Q: Which surface of the target, an SCP2 domain-containing protein from Gammaproteobacteria, does this antibody Fv cover?

Target: MQDARELLTRLPLCFKPDAAGDLSMTAQYLTQHPVYITIENGHCSAHEGLARAPDVTFRIRDDHLIKLMTGRMRGITAFLTGRLKVEGNYRLAQKLQQVFDTSRLR

Starting Fv: VH: EVQLVESGAEVKKPGSSVKVSCKASGGTSDINLMSWVRQAPGQGLEWMGRILFEEDHPRYAQKFQGRVTITADESTSTAYMELSSLRSEDTAVYYCARIQVPGLLLRMAYWGQGTTVTVSS VL: QSALTQPASVSGSLGQSVTISCTGTSSNIGGGQYVSWYQQHPGKAPNLMIYDTNRQSGVSNRFSGSKSGNTASLTISGLQAEDEADYYCSSLTSSNSWVFGGGTKLTVL

Computed backbone of the complex, before any changes:
Amino acid sequence: MQDARELLTRLPLCFKPDAAGDLSMTAQYLTQHPVYITIENGHCSAHEGLARAPDVTFRIRDDHLIKLMTGRMRGITAFLTGRLKVEGNYRLAQKLQQVFDTSRLR
Amino acid sequence: EVQLVESGAEVKKPGSSVKVSCKASGGTSDINLMSWVRQAPGQGLEWMGRILFEEDHPRYAQKFQGRVTITADESTSTAYMELSSLRSEDTAVYYCARIQVPGLLLRMAYWGQGTTVTVSS
Amino acid sequence: QSALTQPASVSGSLGQSVTISCTGTSSNIGGGQYVSWYQQHPGKAPNLMIYDTNRQSGVSNRFSGSKSGNTASLTISGLQAEDEADYYCSSLTSSNSWVFGGGTKLTVL
Repeated sequence: MQDARELLTRLPLCFKPDAAGDLSMTAQYLTQHPVYITIENGHCSAHEGLARAPDVTFRIRDDHLIKLMTGRMRGITAFLTGRLKVEGNYRLAQKLQQVFDTSRLR
Repeated sequence: EVQLVESGAEVKKPGSSVKVSCKASGGTSDINLMSWVRQAPGQGLEWMGRILFEEDHPRYAQKFQGRVTITADESTSTAYMELSSLRSEDTAVYYCARIQVPGLLLRMAYWGQGTTVTVSS
Repeated sequence: QSALTQPASVSGSLGQSVTISCTGTSSNIGGGQYVSWYQQHPGKAPNLMIYDTNRQSGVSNRFSGSKSGNTASLTISGLQAEDEADYYCSSLTSSNSWVFGGGTKLTVL
């Protein structure tokens, strides 16, 4: 059984520091139990709850988040069908896709 | 390389409907996303809607909601745009355009030759 | 009544540079949205030139795109006669819809 909160809190295990460079950002996931991800100085951490000032916010139902994180739905498909809503900095949202290898969550 | 071929020109009466087809061939098939854009004589480009073939999931510009139906046949790589309740101001060239999708940099990279639809009484 | 505002026309002399502006709001440009630029010669389909700050394959390096705040710009340097065309900006809005600017006619003097 997979849980959106658990997948999001494990997301830092998929982090690719080499791809991140000097990236500094906060990404907030508005699932049933919100989680935010911070990336700073080549390190990534996950935190339950809401961020003070996230750079980008993803609004998505838990069941869609699980499909997204387990590779059963592409991020662009979720975006185009309205299952994923992106608020804030779209460029940082795009960069975020480049710094994680989520194949490890399957 | 992607090629898009549209159906031929149409002359229609007010109140009728038109259905334009757009057959795609060639290119990378990562995501099959097709847009429809029209251009009235002497006017600018106007986005009508698009469809994601794999999900059969259309999305329409608010102006055309209720009059436009966009569909796709994945097996023939063909998209269709049907505009109903035609009026004289629907006289335009109708383009299909394939959207390329590497990394959310969505762009209408390939265009059909255009289909002229004339609505006259 | 376009969501993106472009000047109706611009002109420049052979060999000089021109810039075409495209102004919107935070919901279609300023919120980090990608802006694309299309060139259209009379009787032809539009041709993609720039997406975000990248040139489409085969497009001359005389064409460049930039964005600051709610305004995107297309700059064409070393103007040539074949650059005379209509130019449209476009963006994907925060509501997942595409919009076009009203178009700019470039005249090369």

A: It covers helices and loops from Arg74 to about Gln94, where hydrophobic Ile76, Phe79 and Leu80 lie alongside charged Arg74, Arg83 and Arg91. Binder residues carry H: or L: for the heavy or light chain, target residues have no prefix, and numbering is sequential along each chain. All structures and binding effects here are inferred by computation, not measured. Each design is built on and compared with the reference, the best design so far.

Q: What does H:Gly103Lys + H:Leu106Ile do in CDR-H3?

A: Predicted affinity holds steady, so the start remains the reference. H:Gly103 only grazes Gln94, whereas the lysine makes a backbone hydrogen bond with it. H:Ile106 rests against Ile76 as the leucine does. L:Ser94 gains contact with Tyr90 and L:Asn96 with Leu80, without evident benefit.

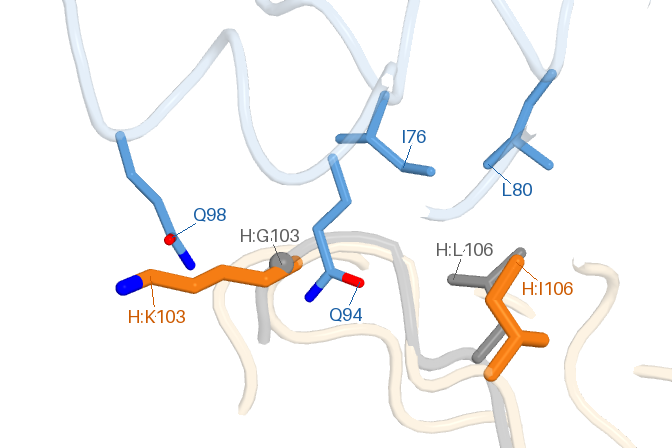
H:Gly103Lys + H:Leu106Ile, with old side chains gray, new ones orange, and target residues Ile76, Leu80, Gln94 and Gln98 blue. Dashes in these pictures mark polar contacts in a single prediction; the discussion ignores those that don't recur across predictions.

Q: And H:Glu55Trp + L:Asp52Glu?

A: The predicted effect is strongly negative, and the complex cannot be modelled with confidence. In the reference, H:Glu55 in CDR-H2 lies against Thr77 and Thr81 and forms a salt bridge with Arg83, while L:Asp52 in CDR-L2 pairs with Arg91. Tryptophan removes a charge and glutamate extends one farther out, so either could disturb a pairing.

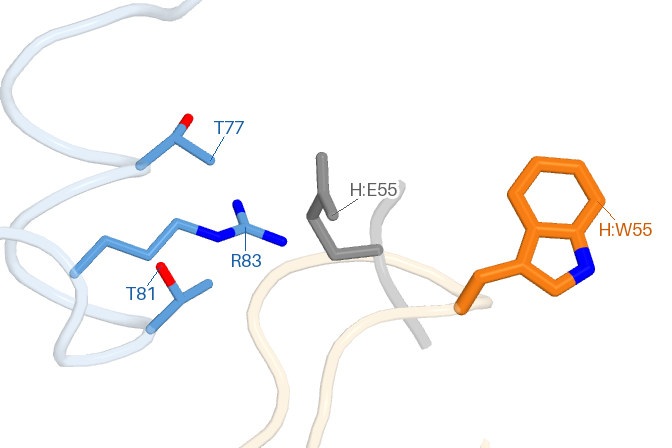
H:Glu55Trp laid onto the reference pose, beside Thr77, Thr81 and Arg83.

Q: How does H:Gly103Ala fare?

A: Predicted affinity is about the same. The added methyl turns a glancing contact with Gln94 into packing, apparently too little to matter, and the edit is not kept.

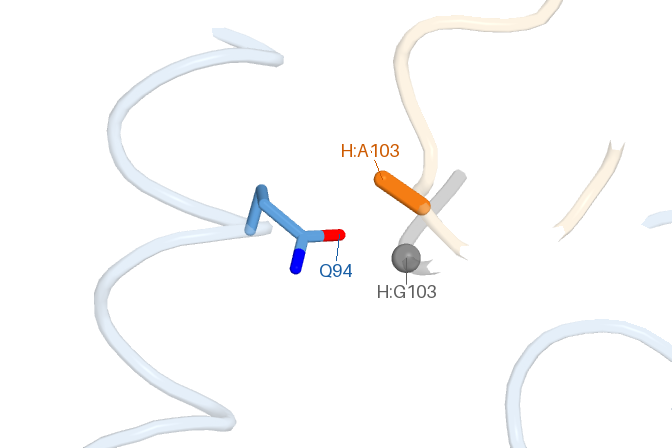
H:Gly103Ala beside Gln94.

Q: What about L:Gln33Tyr in CDR-L1?

A: Predicted affinity rises sharply, and this design becomes the reference. The glutamine has no stable partner, but the tyrosine packs against Tyr90. L:Gly31 also gains a backbone-to-backbone hydrogen bond with Tyr90, L:Gly32 a backbone hydrogen bond with Arg91, and framework L:Lys67 contact with Arg91. The paired aromatic rings may settle the whole loop against the target.

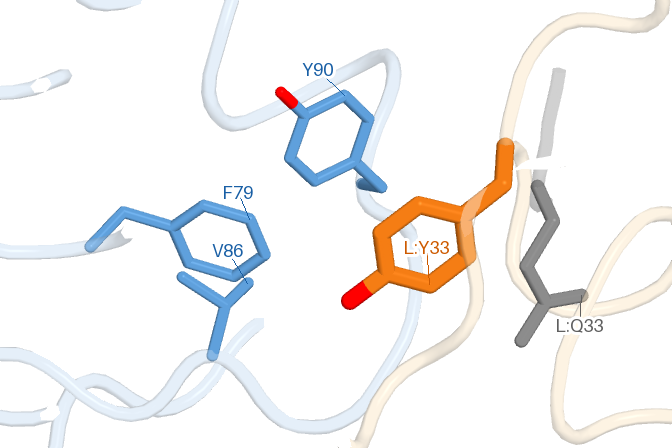
L:Gln33Tyr with Phe79, Val86 and Tyr90.

Q: And L:Tyr33Ile at the same position?

A: The predicted effect is negative. Isoleucine makes no lasting contact, the hydrogen bonds from L:Gly31 and L:Gly32 disappear, and H:Leu104 stops packing against Gln94. Hydrophobicity alone seems unable to replace the ring's reach and flat face.

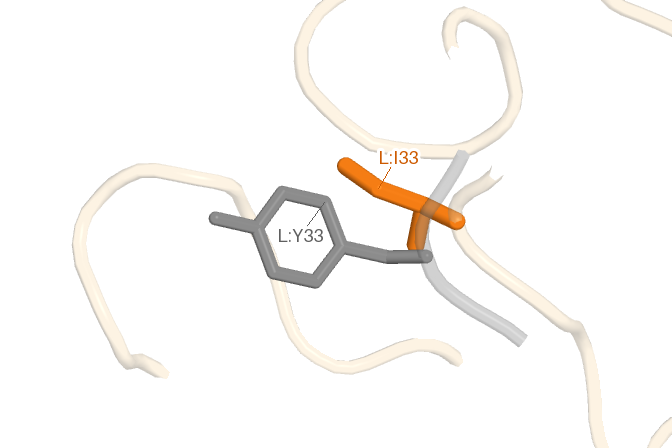
L:Tyr33Ile with the reference binder laid onto the new pose and no target residue close enough to draw.

Q: What happens with H:Ile31Phe + L:Gly31Leu?

A: Predicted affinity falls. In CDR-H1, phenylalanine keeps the contact with Arg74 and adds Ile76. The leucine keeps the backbone bond with Tyr90 and reaches Gly88, while L:Lys67 loses its packing against Arg91. These contacts do not clearly explain the fall or single out either edit.

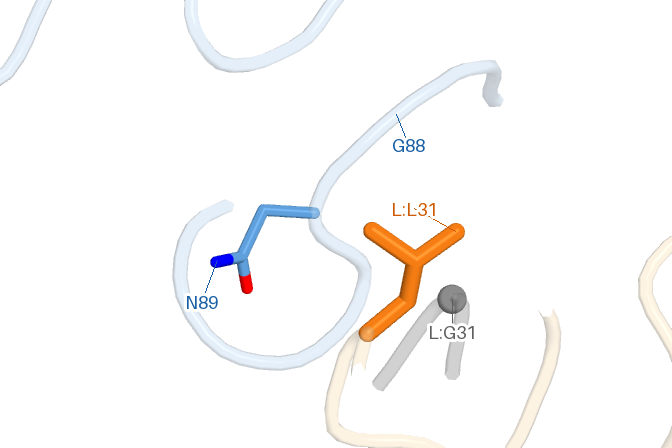
L:Gly31Leu beside Gly88 and Asn89.

Q: What does L:Tyr34Trp do?

A: It has a large negative predicted effect. This CDR-L1 tyrosine lies against Tyr90, Arg91 and Gln94 and hydrogen-bonds to Gln94. Tryptophan meets Phe79 and Tyr90 instead, the L:Gly31 backbone bond is lost, and heavy-chain contacts rearrange. The larger ring probably shifts how the Fv sits.

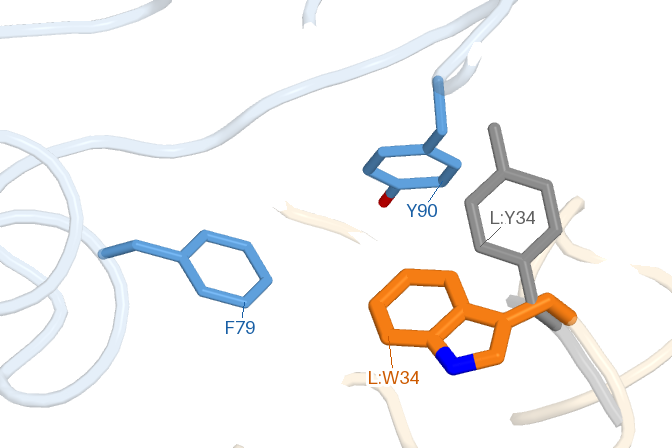
L:Tyr34Trp with Phe79 and Tyr90, the reference binder laid onto the new pose.

Q: Back in CDR-H3, what about H:Leu105Lys?

A: Predicted affinity rises, making this the reference. The leucine only brushes Gln94 and the lysine has no consistent partner, so contacts do not explain the gain. A polar side chain may simply suit a position so little engaged with the target.

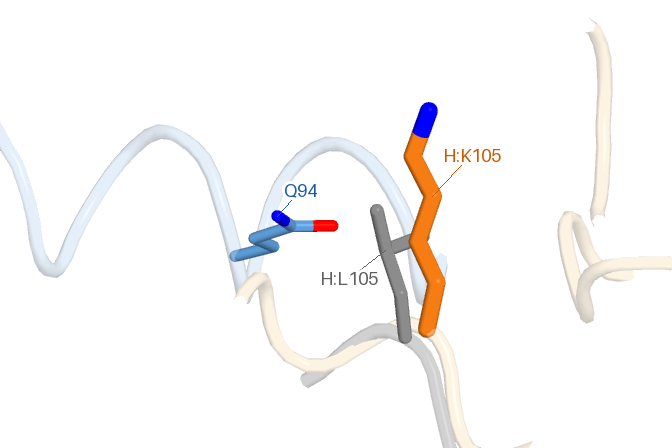
H:Leu105Lys near Gln94.

Q: And H:Pro102Asn + H:Lys105Met?

A: The predicted effect is positive, and both edits join the reference. Where proline has no settled contact, H:Asn102 makes a backbone hydrogen bond with Gln94, which the methionine just skims. H:Leu104 gains packing and a backbone hydrogen bond with Tyr90, and H:Arg50 packs against Leu80. Replacing proline may let the loop fit more closely, though neither edit is tested alone.

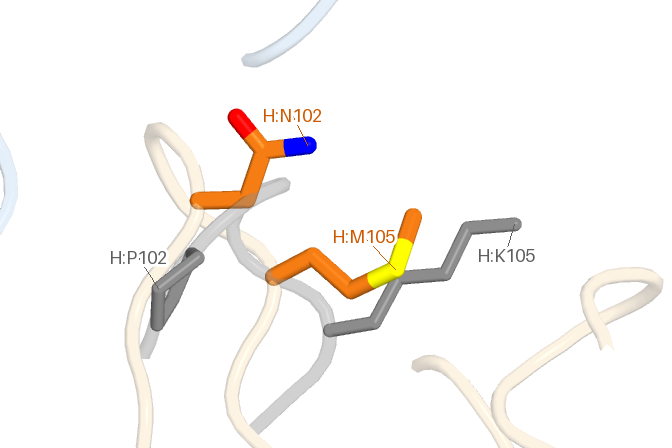
H:Pro102Asn + H:Lys105Met, with no target residue near enough to draw.

Q: How about L:Gln56Ala in CDR-L2?

A: The predicted effect is neutral, and the reference stays. Neither side chain engages the target steadily, so trimming this one probably removes nothing the interface uses.

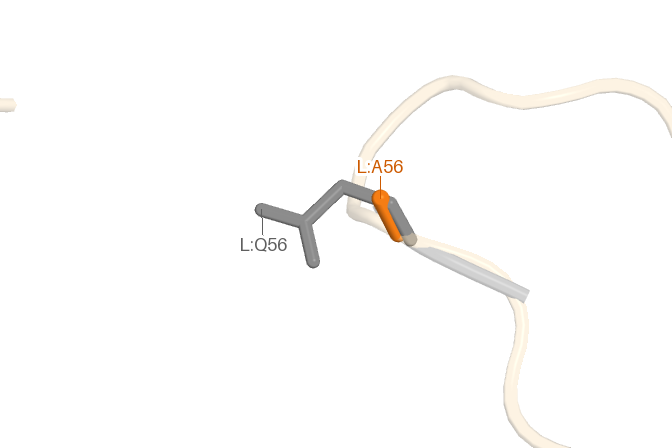
L:Gln56Ala, with no target residue within drawing range.

Q: What comes of H:Arg50Val + H:Leu106Tyr?

A: Predicted affinity falls. H:Arg50 in CDR-H2 packs against Leu80 and hydrogen-bonds to its backbone, whereas valine hardly reaches it. The tyrosine trades Ile76 for Phe79, Leu80 and Tyr90. CDR-H2 gains other contacts, but H:Glu55 loses its packing and H:Asn102 its bond with Gln94. The missing arginine, the added bulk or both could be responsible.

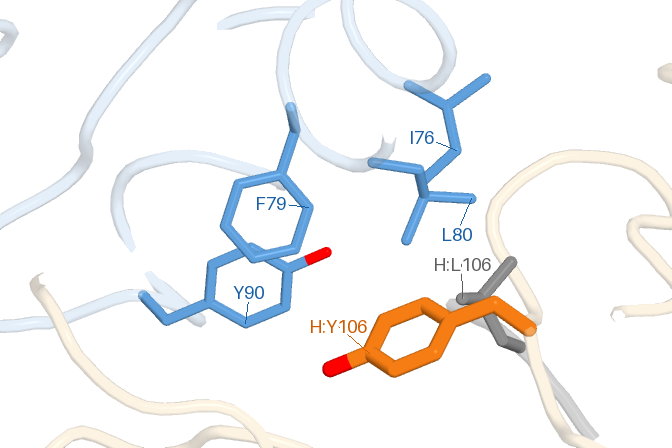
H:Leu106Tyr among Ile76, Phe79, Leu80 and Tyr90.

Q: And H:Gly103Arg?

A: Predicted affinity is essentially unchanged, so glycine stays. Arginine lies along Gln94, Gln97 and Gln98, where glycine only grazes the surface. The cost of ordering a long, flexible side chain may cancel the extra contact.

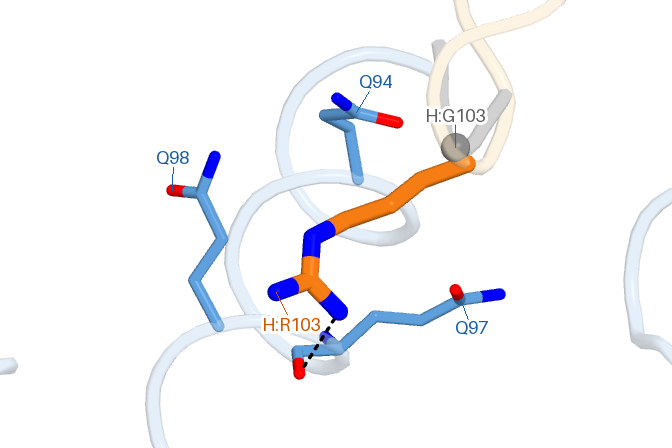
H:Gly103Arg with Gln94, Gln97 and Gln98.

Q: What does L:Tyr33Gly do?

A: Predicted affinity falls steeply. The packing against Tyr90 gives way to a faint touch on Arg91, and H:Arg50 loses its packing against Leu80. A new backbone bond between L:Gly32 and Arg91 apparently cannot make up for the missing ring.

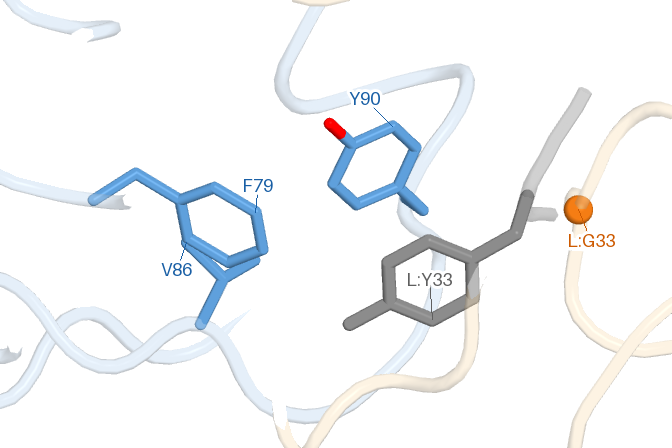
L:Tyr33Gly with Phe79, Val86 and Tyr90.

Q: In CDR-L3, how does L:Asn96Leu fare?

A: Its predicted effect is negative. Asparagine hydrogen-bonds to the backbone of Phe79 and Leu80 and rests against Leu80, while leucine only packs against Phe79. Hydrophobic residues still have polar backbones, which probably explains why an amide suits this spot.

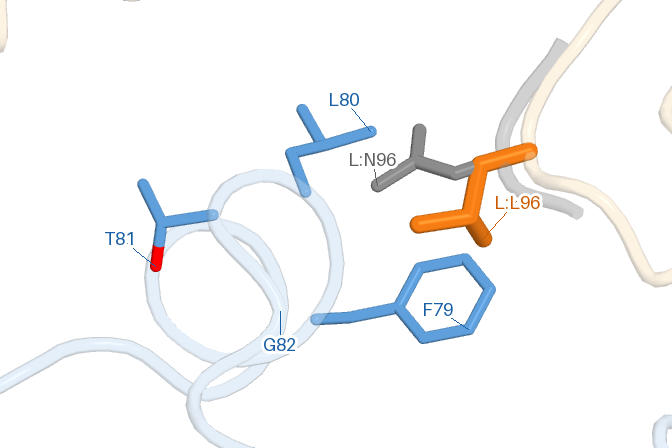
L:Asn96Leu beside Phe79, Leu80, Thr81 and Gly82.

Q: What about L:Tyr34Val?

A: Predicted affinity falls. Valine only brushes Tyr90 and Gln94, where tyrosine packs against both and against Arg91. The L:Asp52 salt bridge and the H:Asn102 hydrogen bond also go, although H:Leu104 gains a bond with Gln97. Valine seems too short to fill the space.

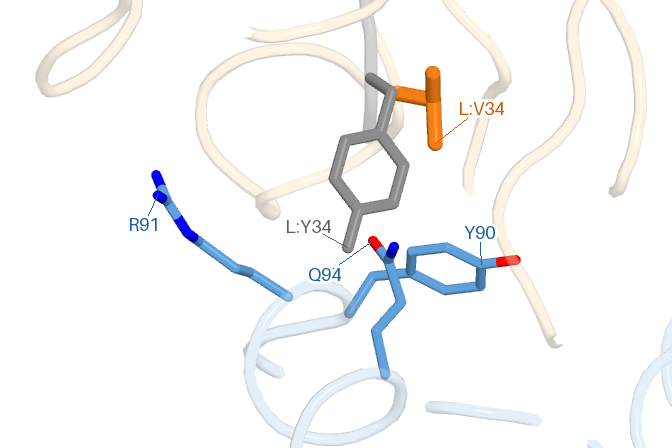
L:Tyr34Val with Tyr90, Arg91 and Gln94.

Q: And L:Tyr34Arg + L:Asp52Ile?

A: Here the predicted effect is strongly negative. Arginine hydrogen-bonds to Gln94 but lacks the tyrosine's packing, isoleucine cannot pair with Arg91, and H:Asn102 again loses its bond. Adding positive charge near Arg91 while removing negative charge is plausibly unfavorable, though each edit's share is unknown.

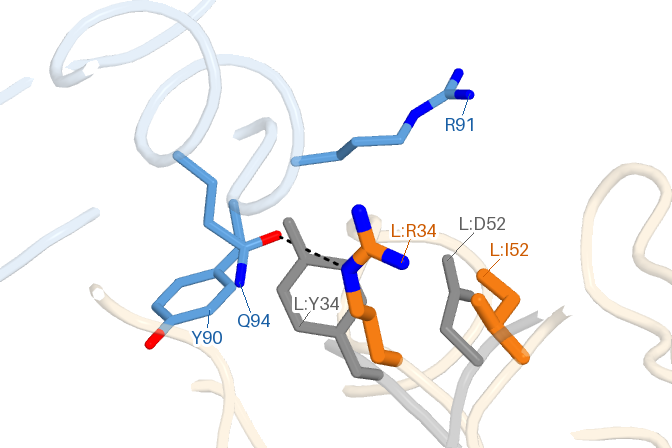
L:Tyr34Arg + L:Asp52Ile with Tyr90, Arg91 and Gln94.

Q: What happens with L:Tyr33His + L:Leu92Ile?

A: There is a large fall in predicted affinity. Histidine still meets Tyr90, but the isoleucine in CDR-L3 loses the leucine's hold on Phe79. H:Leu104 shifts from Ile76 and Ala93 to Phe79 and loses its bond with Tyr90. The smaller ring or the altered branching could each upset the fit.

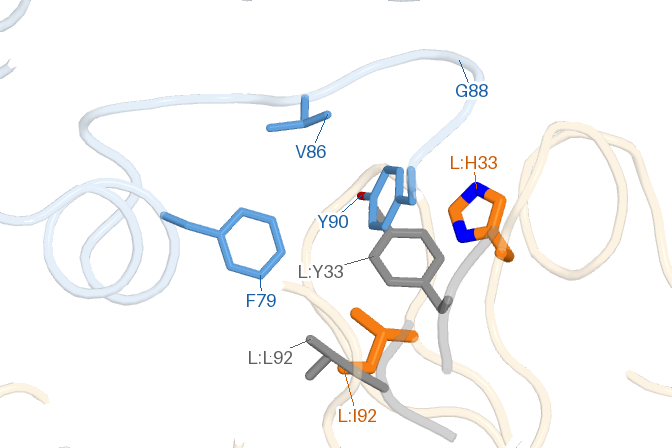
L:Tyr33His + L:Leu92Ile with Phe79, Val86, Gly88 and Tyr90.

Q: And L:Tyr33Gln, which restores the starting residue?

A: The predicted effect is negative. Glutamine makes a backbone hydrogen bond with Arg91 in place of packing against Tyr90, and H:Leu104 shifts just as in the previous design. This suggests that the tyrosine also helps keep CDR-H3 seated.

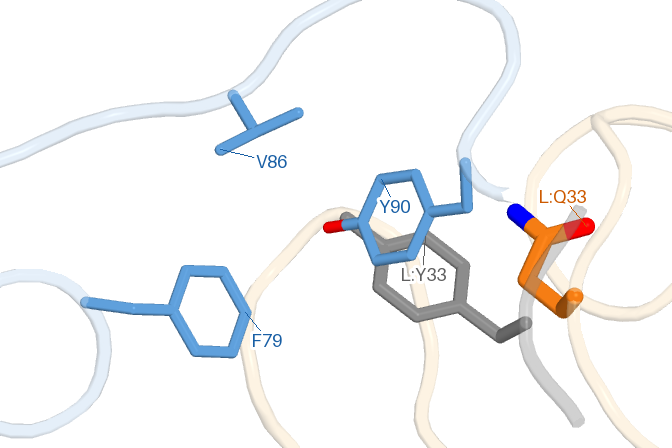
L:Tyr33Gln with Phe79, Val86 and Tyr90.

Q: Which design comes out best overall?

A: The one carrying L:Gln33Tyr + H:Pro102Asn + H:Leu105Met relative to the start. Its predicted affinity is far higher, and its interface is modelled with confidence.

Final Fv: VH: EVQLVESGAEVKKPGSSVKVSCKASGGTSDINLMSWVRQAPGQGLEWMGRILFEEDHPRYAQKFQGRVTITADESTSTAYMELSSLRSEDTAVYYCARIQVNGLMLRMAYWGQGTTVTVSS VL: QSALTQPASVSGSLGQSVTISCTGTSSNIGGGYYVSWYQQHPGKAPNLMIYDTNRQSGVSNRFSGSKSGNTASLTISGLQAEDEADYYCSSLTSSNSWVFGGGTKLTVL

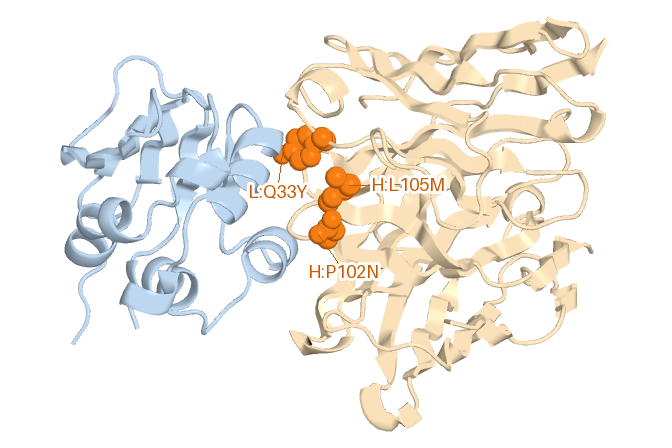
The whole final complex, with the target pale blue, the binder pale orange, and side chains that differ from the start as orange spheres.

Q: So what does this target want from a binder?

A: The predictions favor tyrosines at L:33 and L:34, packed around Tyr90. In CDR-H3 they favor H:Asn102 together with H:Met105, with H:Leu104 lying across Ile76 and the helix from Tyr90 to Gln97. The hydrophobic patch takes aliphatic side chains: H:Ile31, H:Val101 and H:Leu106 on Ile76, L:Leu92 on Phe79, and H:Leu33 on Leu80. Its backbone takes hydrogen bonds from L:Asn96 and H:Arg50. Acidic H:Asp30, H:Glu55 and L:Asp52 pair with Arg74, Arg83 and Arg91 respectively, although no design tests any of these acids alone.

The predictions disfavor nonaromatic residues at L:33, tryptophan or valine at L:34, and a hydrocarbon in place of the L:Asn96 amide. Larger side chains at H:103 add contact but no predicted affinity, so touching more of the target is not enough.